# Variants of a minibinder against a Ruminococcus DUF1064 protein

The target was a DUF1064 domain-containing protein from Ruminococcus.

Target sequence: MQNKYHAKKCRCSHGCKHDSCMEARRCETLHQLEQAGKIACLAVHPKYVLLEPLQLPWRKEKAVTYTADFAYTLPTGDRVVEDVKSDATRREREYVLKRKLFEARFCRNGDAIFFENVGGNGRLCGM

Starting binder sequence: GGEEQEAEDARKRRRAMRMARRLFRLARRLLRAARRAGARHMARIAQSSVRDLRGILNGDLTLDQLPNQVADQYVFVLAFIRKFRQEQAAQ

Computed backbone of the complex, before any changes:
């Protein structure tokens, strides 16, 4: 296959840089799982509203949104929202804040399970 | 260089395989629990996980493949536990 994005170590349908290569490999795996019926309703780069827009008396405040790497449904019916991270990127302040807001809004009530995938290691939240 | 990378790769493989073995034993226990509870749907899910984990443990997966397949089973098994407990508590 011709690499439409970058000549990197790995391939995917949407781009290949070092961190993108990990995401690319995960994307390929998740598509294979969906084709095999092991997961359902795979979404790539799903977007979530963490805080709704606000109309204040003197200005409009934009929504706070978060784009995860993937979302999919397990055979149990649980919705998983997954972000692929390295040890370094999982510590970035903007991500950590958005992850906590996502967990508070969607995981505490059981709507989703958040999977922070650090190279096959990581943690699940909302359990 | 090369010796340090090989040593790190070996540690990564051992860690992933250790997790896979733990998940395999857990999945087997969950399968038995689901069968005892008469939870046919949950038992089928657990049986699928047992089969997949056996494949991981018996396979010769690369370091590119192995962490991802273990991650899949980690997510499946932990979500299973949550769902199974919810269903049993509702009965």
């Amino acid at each position: 296959m011709q690499n439409k994005y970058h000549a990197k170590k790995c391939r995917c349908s949407h781009g290949c840089k070092h961190d993108s290569c990990m995401e690319a490999r995960r994307c390929e795996t998740l598509h294979q799982l969906e084709q095999a019926g092991k997961i359902a309703c795979l979404a790539v780069h799903p977007k979530y509203v963490l805080l709704e827009p606000l109309q204040l008396p003197w200005r409009k405040e934009k929504a706070v949104t978060y784009t995860a790497d993937f979302a999919y449904t397990l055979p149990t019916g649980d919705r998983v929202v997954e972000d692929v991270k390295s040890d370094a990127t999982r510590r970035e302040r903007e991500y950590v804040l958005k992850r906590k807001l996502f967990e508070a809004r969607f995981c505490r009530n059981g709507d989703a399970i958040f999977f922070e995938n650090v190279g096959g290691n990581g943690r699940l939240c909302g359990m | 260089g090369g010796e340090e990378q090989e040593a790190e790769d070996a540690r990564k493989r051992r860690r992933a395989m250790r997790m896979a073995r733990r998940l395999f034993r857990l999945a087997r226990r969950l399968l038995r629990a689901a069968r005892r509870a008469g939870a046919r749907h949950m038992a089928r899910i657990a049986q699928s996980s047992v089969r997949d984990l056996r494949g991981i443990l018996n396979g010769d997966l690369t370091l590119d493949q192995l962490p991802n397949q273990v991650a899949d089973q980690y997510v499946f098994v932990l979500a299973f536990i949550r769902k199974f407990r919810q269903e049993q508590a509702a009965q």

Every structure and every effect on binding described here was predicted by computation, not measured.

## Step 1: Glutamate in place of Met42

The calculation strongly disfavored glutamate in place of Met42 relative to the starting design, which remained the reference. This methionine, in binder helix 2, had no persistent contact with the target, yet the variant could not be placed reliably. A charge may have disturbed the binder's own hydrophobic packing.

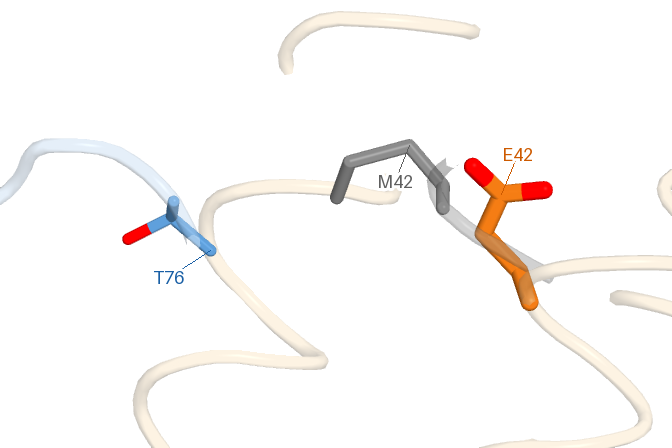
Glutamate (orange) in place of Met42 (gray), with target Thr76 (blue). Each close-up shows one of several predicted models, with close polar atoms joined by dashes; the text follows the consensus of the predictions, so the two can differ.

## Step 2: Leucine in place of Tyr74, arginine in place of Ala79

Leucine in place of Tyr74 and arginine in place of Ala79, both in binder helix 3, were together heavily disfavored. The tyrosine had rested against target Phe115 and Leu124, while the alanine had grazed target residues including Ile113 and Met127. No dependable complex emerged, perhaps because the ring was lost or because arginine needed too much room.

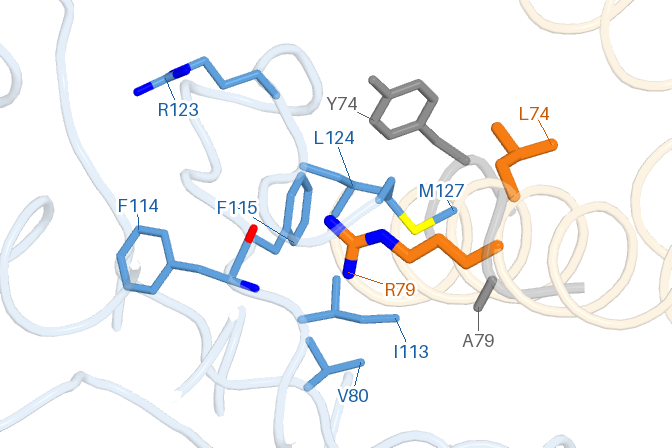
Leucine in place of Tyr74 and arginine in place of Ala79, overlaid on the reference pose, with target Ile113, Phe115, Leu124 and Met127.

## Step 3: Proline in place of Ala71

Proline in place of Ala71 was disfavored by a wide margin. The alanine had fitted against target Phe115 and Gly120, and the variant's position was uncertain. Proline lacks the amide hydrogen used in helical hydrogen bonds, so it may have distorted helix 3 where it approached the target.

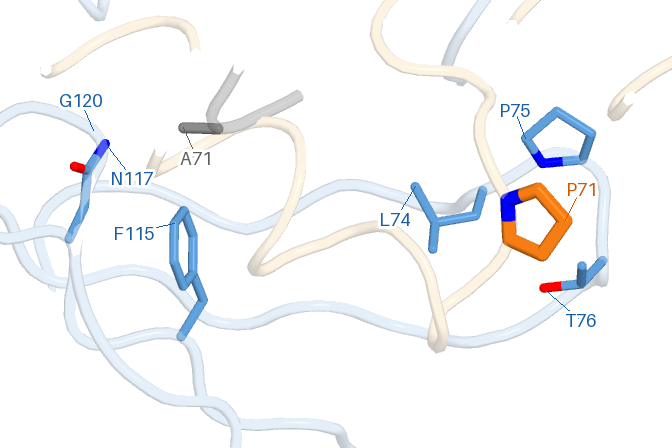
Proline in place of Ala71, overlaid on the reference pose, with target Phe115, Asn117 and Gly120.

## Step 4: Glutamine in place of Arg15

The calculation was indifferent to glutamine in place of Arg15, and the change was not kept. From binder helix 1, arginine had only brushed target Asn121, and glutamine made no lasting contact. This peripheral charge appeared to matter little.

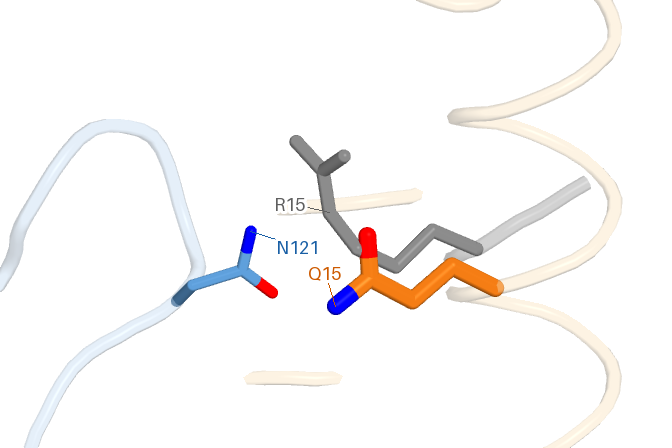
Glutamine in place of Arg15, with target Asn121.

## Step 5: Lysine in place of Arg82

Lysine in place of Arg82 was neither favored nor disfavored, so arginine stayed. Either side chain reached from helix 3 to form a salt bridge with target Asp78 and lie against target Met127. A positive charge on a long, flexible stem seemed sufficient here.

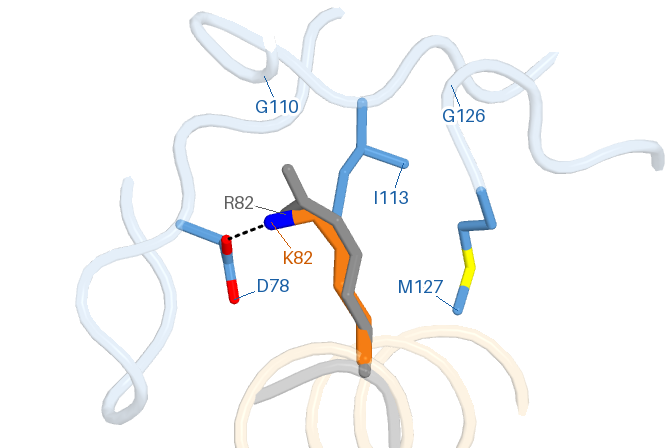
Lysine in place of Arg82, with target Asp78, Ile113 and Met127.

## Step 6: Tyrosine in place of Asp52, leucine in place of Tyr74

Combining tyrosine in place of Asp52 with leucine in place of Tyr74 was strongly disfavored. The changes removed a helix 2 salt bridge to target Lys38 and the ring that met target Phe115 and Leu124, leaving no well-defined complex. Leucine at binder position 74 had again appeared in a disfavored pair, but its individual effect was unknown.

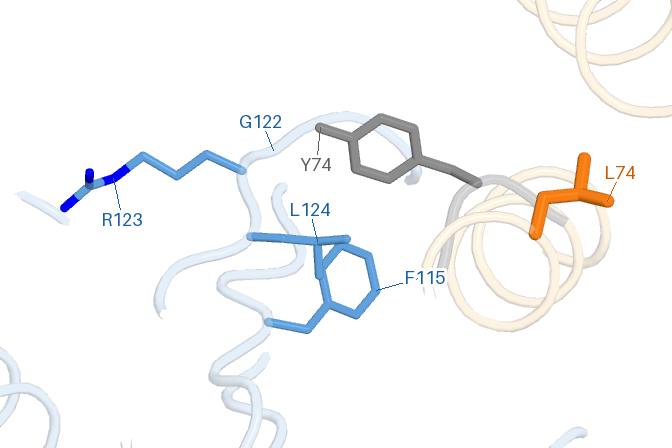
Leucine in place of Tyr74, overlaid on the reference pose, with target Phe115 and Leu124.

## Step 7: Tryptophan in place of Val75, asparagine in place of Arg82

The calculation sharply disfavored tryptophan in place of Val75 together with asparagine in place of Arg82. Valine had nestled among Leu74, Val80 and Phe115 on the target's strands, where an indole ring may have been too large. The short, neutral asparagine also could not reproduce the salt bridge to target Asp78. Either change could explain the lack of a convincing bound arrangement.

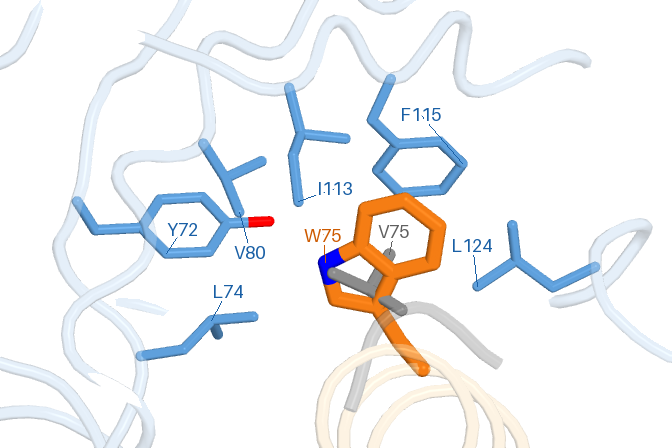
Tryptophan in place of Val75, with target Leu74, Val80 and Phe115.

## Step 8: Phenylalanine in place of Asp72, alanine in place of Leu78

Phenylalanine in place of Asp72, with alanine in place of Leu78, was strongly favored, and this helix 3 variant became the reference. Aspartate had formed a salt bridge with target Arg26 and touched target Leu33. Phenylalanine instead lay against target Leu33, Lys38 and Ile39, whose hydrocarbon portions plausibly suited a ring better than a carboxylate. Alanine only skimmed target Leu124 and Met127, where leucine had packed.

Nearby, binder Asn68 gained contact with target Arg26 and Thr29, and binder Val75 exchanged target Leu74 for Leu124. Binder Ile45 and Phe76 lost their packing against target Thr76 and Ile39, respectively. The aromatic contact offered a plausible explanation, but neither change was tested alone.

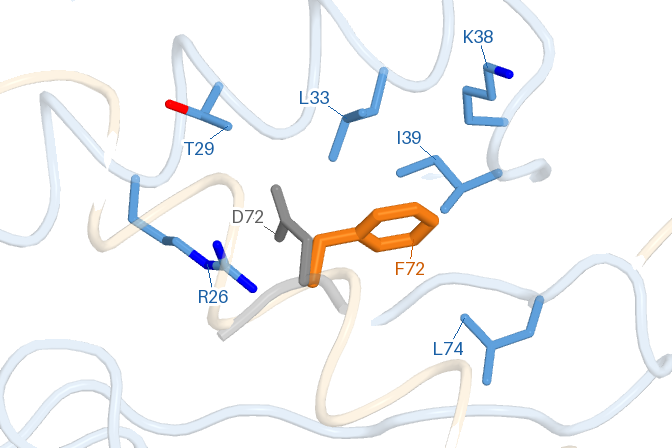
Phenylalanine in place of Asp72, with target Arg26, Leu33, Lys38 and Ile39.

## Step 9: Proline in place of Asp52, arginine in place of Lys83

Against the new reference, proline in place of Asp52 with arginine in place of Lys83 was heavily disfavored. Aspartate had paired with target Lys38, and lysine, in helix 3, had leaned on target Thr76. The variant found no reliable placement. Proline removed a charge and may have bent helix 2, although the more conservative arginine could also have contributed.

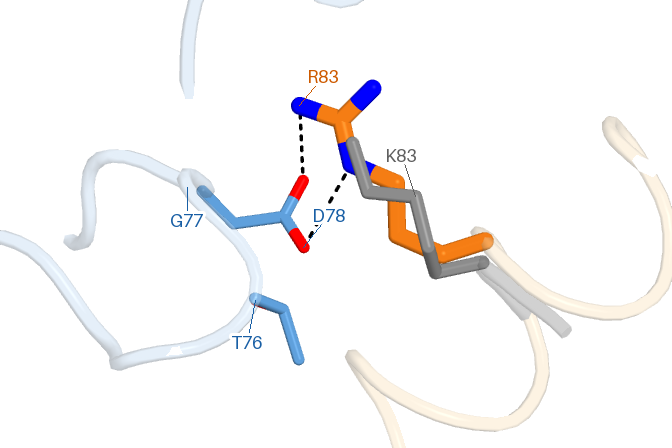
Arginine in place of Lys83, with target Thr76, Gly77 and Asp78.

## Step 10: Phenylalanine in place of Gln69, proline in place of Lys83

The pairing of phenylalanine in place of Gln69 and proline in place of Lys83 was strongly disfavored. Glutamine had lightly touched target Thr29 and Leu33, while lysine had met target Thr76. Proline may have disrupted helix 3, but without a trustworthy complex or separate variants, its effect could not be distinguished from that of the added ring.

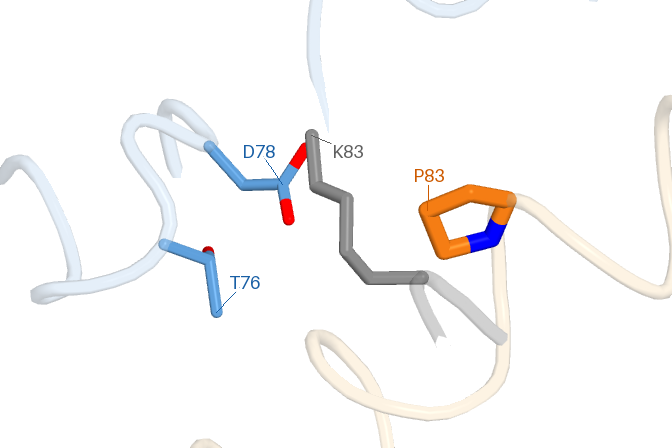
Proline in place of Lys83, with target Thr76 and Asp78.

## Step 11: Glutamine in place of Asp52, leucine in place of Phe80

Glutamine in place of Asp52 and leucine in place of Phe80 were jointly disfavored by a large margin. Aspartate had bridged to target Lys38, and the helix 3 phenylalanine had covered target Thr76. The variant's binding mode was unresolved. Both new residues suit helices, so the lost charge or ring seemed a likelier cause than backbone strain.

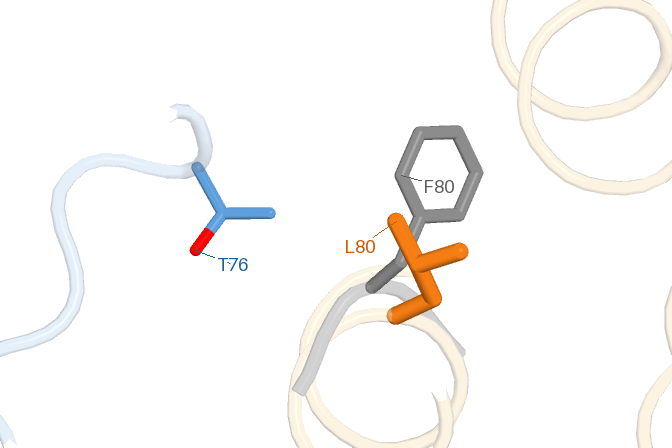
Leucine in place of Phe80, with target Thr76.

## Step 12: Lysine in place of Gln69

Lysine in place of Gln69 was disfavored by the calculation, and the reference stood. Glutamine's glancing contact with target Thr29 and Leu33 disappeared. Elsewhere, binder Phe72 gained target Leu74, while binder Phe80 lost target Thr76. A positive charge may have been unwelcome near the target helix bearing Arg25 and Arg26, though the contacts did not establish this.

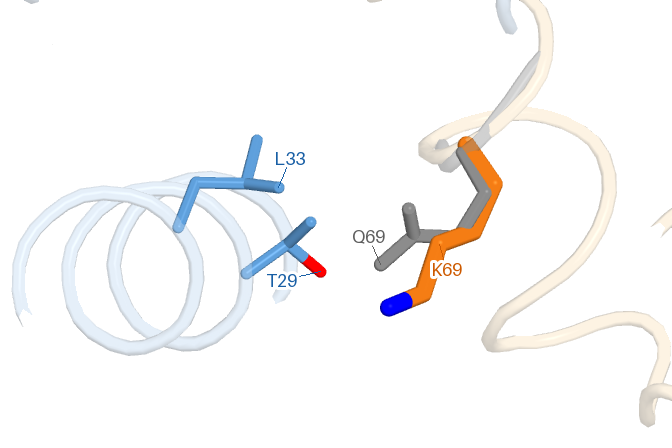
Lysine in place of Gln69, with target Thr29 and Leu33.

## Step 13: Threonine in place of Met19, tryptophan in place of Arg82

The calculation strongly disfavored threonine in place of Met19 combined with tryptophan in place of Arg82. In the reference, arginine bridged to target Asp78, lay along target Ile113 and Met127, and hydrogen-bonded to the backbone of target Gly126. Tryptophan could not supply that charge, and no clear complex was predicted. Binder Met19 had made no regular target contact, but replacing it could have weakened the packing of helix 1.

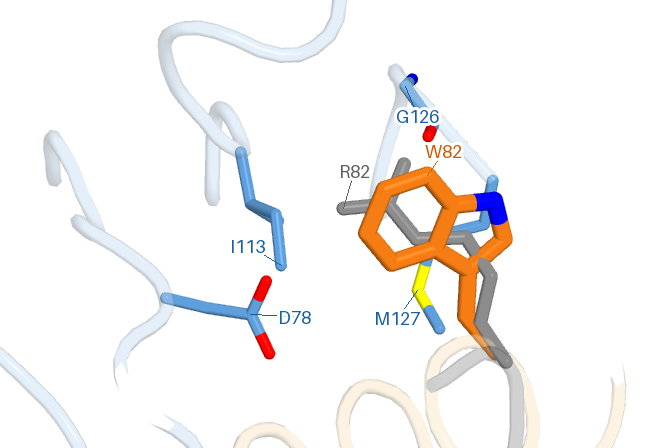
Tryptophan in place of Arg82, with target Asp78, Ile113, Gly126 and Met127.

## Step 14: Tyrosine in place of Ala71, valine in place of Ala79

Tyrosine in place of Ala71 with valine in place of Ala79 was sharply disfavored. The first alanine had sat against target Phe115 and Gly120, and the second just within reach of target Leu74, Ile113 and their neighbors. Extra bulk at either site may have held helix 3 away from the surface, consistent with the variant's uncertain placement.

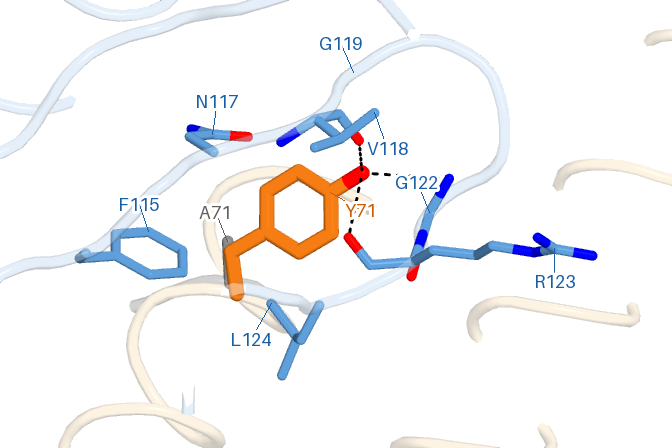
Tyrosine in place of Ala71, with target Phe115, Asn117 and Gly119.

## Step 15: Glutamine in place of Pro67, serine in place of Phe80

The calculation strongly favored glutamine in place of Pro67 together with serine in place of Phe80, and both entered the reference. Proline, early in helix 3, had scarcely reached target Gly119 and Gly120, whereas glutamine hydrogen-bonded to the Gly119 backbone. Serine retained only a trace of phenylalanine's contact with target Thr76.

Binder Ala71 gained a backbone-to-backbone hydrogen bond with target Gly120, and binder Tyr74 settled against target Asn121 and Gly122, although binder Ser48 lost its hydrogen bond to target Lys38. Glycine-rich loops leave their backbone accessible, and closer engagement of this one may explain the result. The share of each change remained unknown.

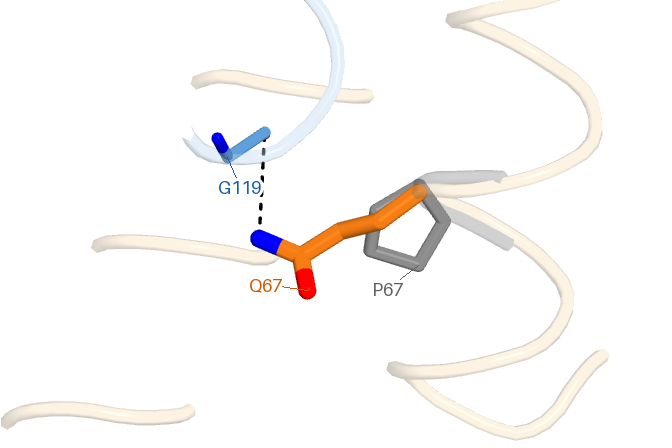
Glutamine in place of Pro67, with target Gly119.

## Step 16: Leucine in place of Phe76

Leucine in place of Phe76 was favored and carried forward. In helix 3, phenylalanine had rested on target Pro75, while leucine reached target Leu74 as well. Binder Val75 regained target Leu74, and binder His41, in helix 2, recovered a hydrogen bond to the backbone of target Pro75. The smaller, branched side chain probably allowed a closer fit.

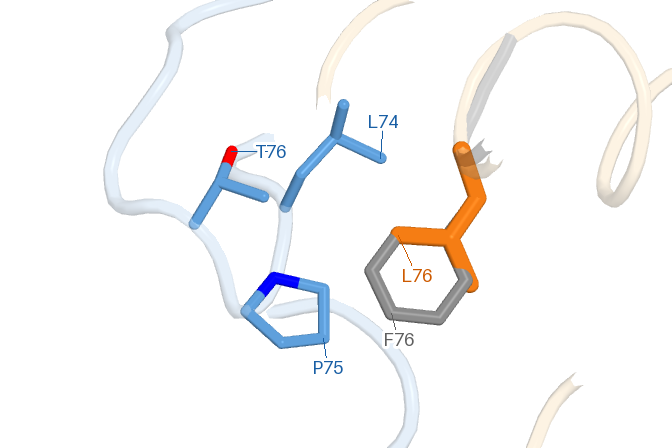
Leucine in place of Phe76, with target Leu74, Pro75 and Thr76.

## The resulting design and the target's preferences

The best design overall came from step 16 and was strongly favored over the start, from which it differed by Gln67, Phe72, Leu76, Ala78 and Ser80. Its interface was predicted with confidence.

Final binder sequence: GGEEQEAEDARKRRRAMRMARRLFRLARRLLRAARRAGARHMARIAQSSVRDLRGILNGDLTLDQLQNQVAFQYVLVAASIRKFRQEQAAQ

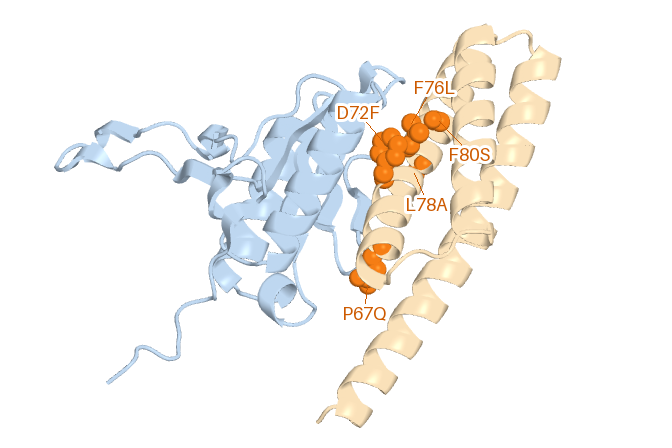
The final complex, with the target in pale blue, the binder in pale orange and side chains differing from the start as orange spheres.

The predictions favored an interface carried mainly by binder helix 3, with hydrophobic side chains matched to the available space. Binder Phe72 met the target patch around Leu33 and Ile39, binder Tyr74 and Val75 met target Phe115 and Leu124, and leucine at binder position 76 suited target Leu74 and Pro75 better than phenylalanine. Binder positions 71 and 79 stayed small, and small residues were accommodated at 78 and 80.

Around this center, the favored design offered hydrogen bonds from His41, Gln67 and Asn68 to target Pro75, Gly119 and Arg26, respectively. Binder Asp52 and Asp64 paired with target Lys38 and Arg25, while positive residues at binder positions 82 and 83 paired with target Asp78.

The predictions disfavored glutamate at binder position 42, lysine at 69 and proline at 71. Paired changes suggested, less firmly, avoiding proline at 52 or 83, added bulk at 71, 75 or 79, loss of the ring at 74, and loss of charge at 52 or 82.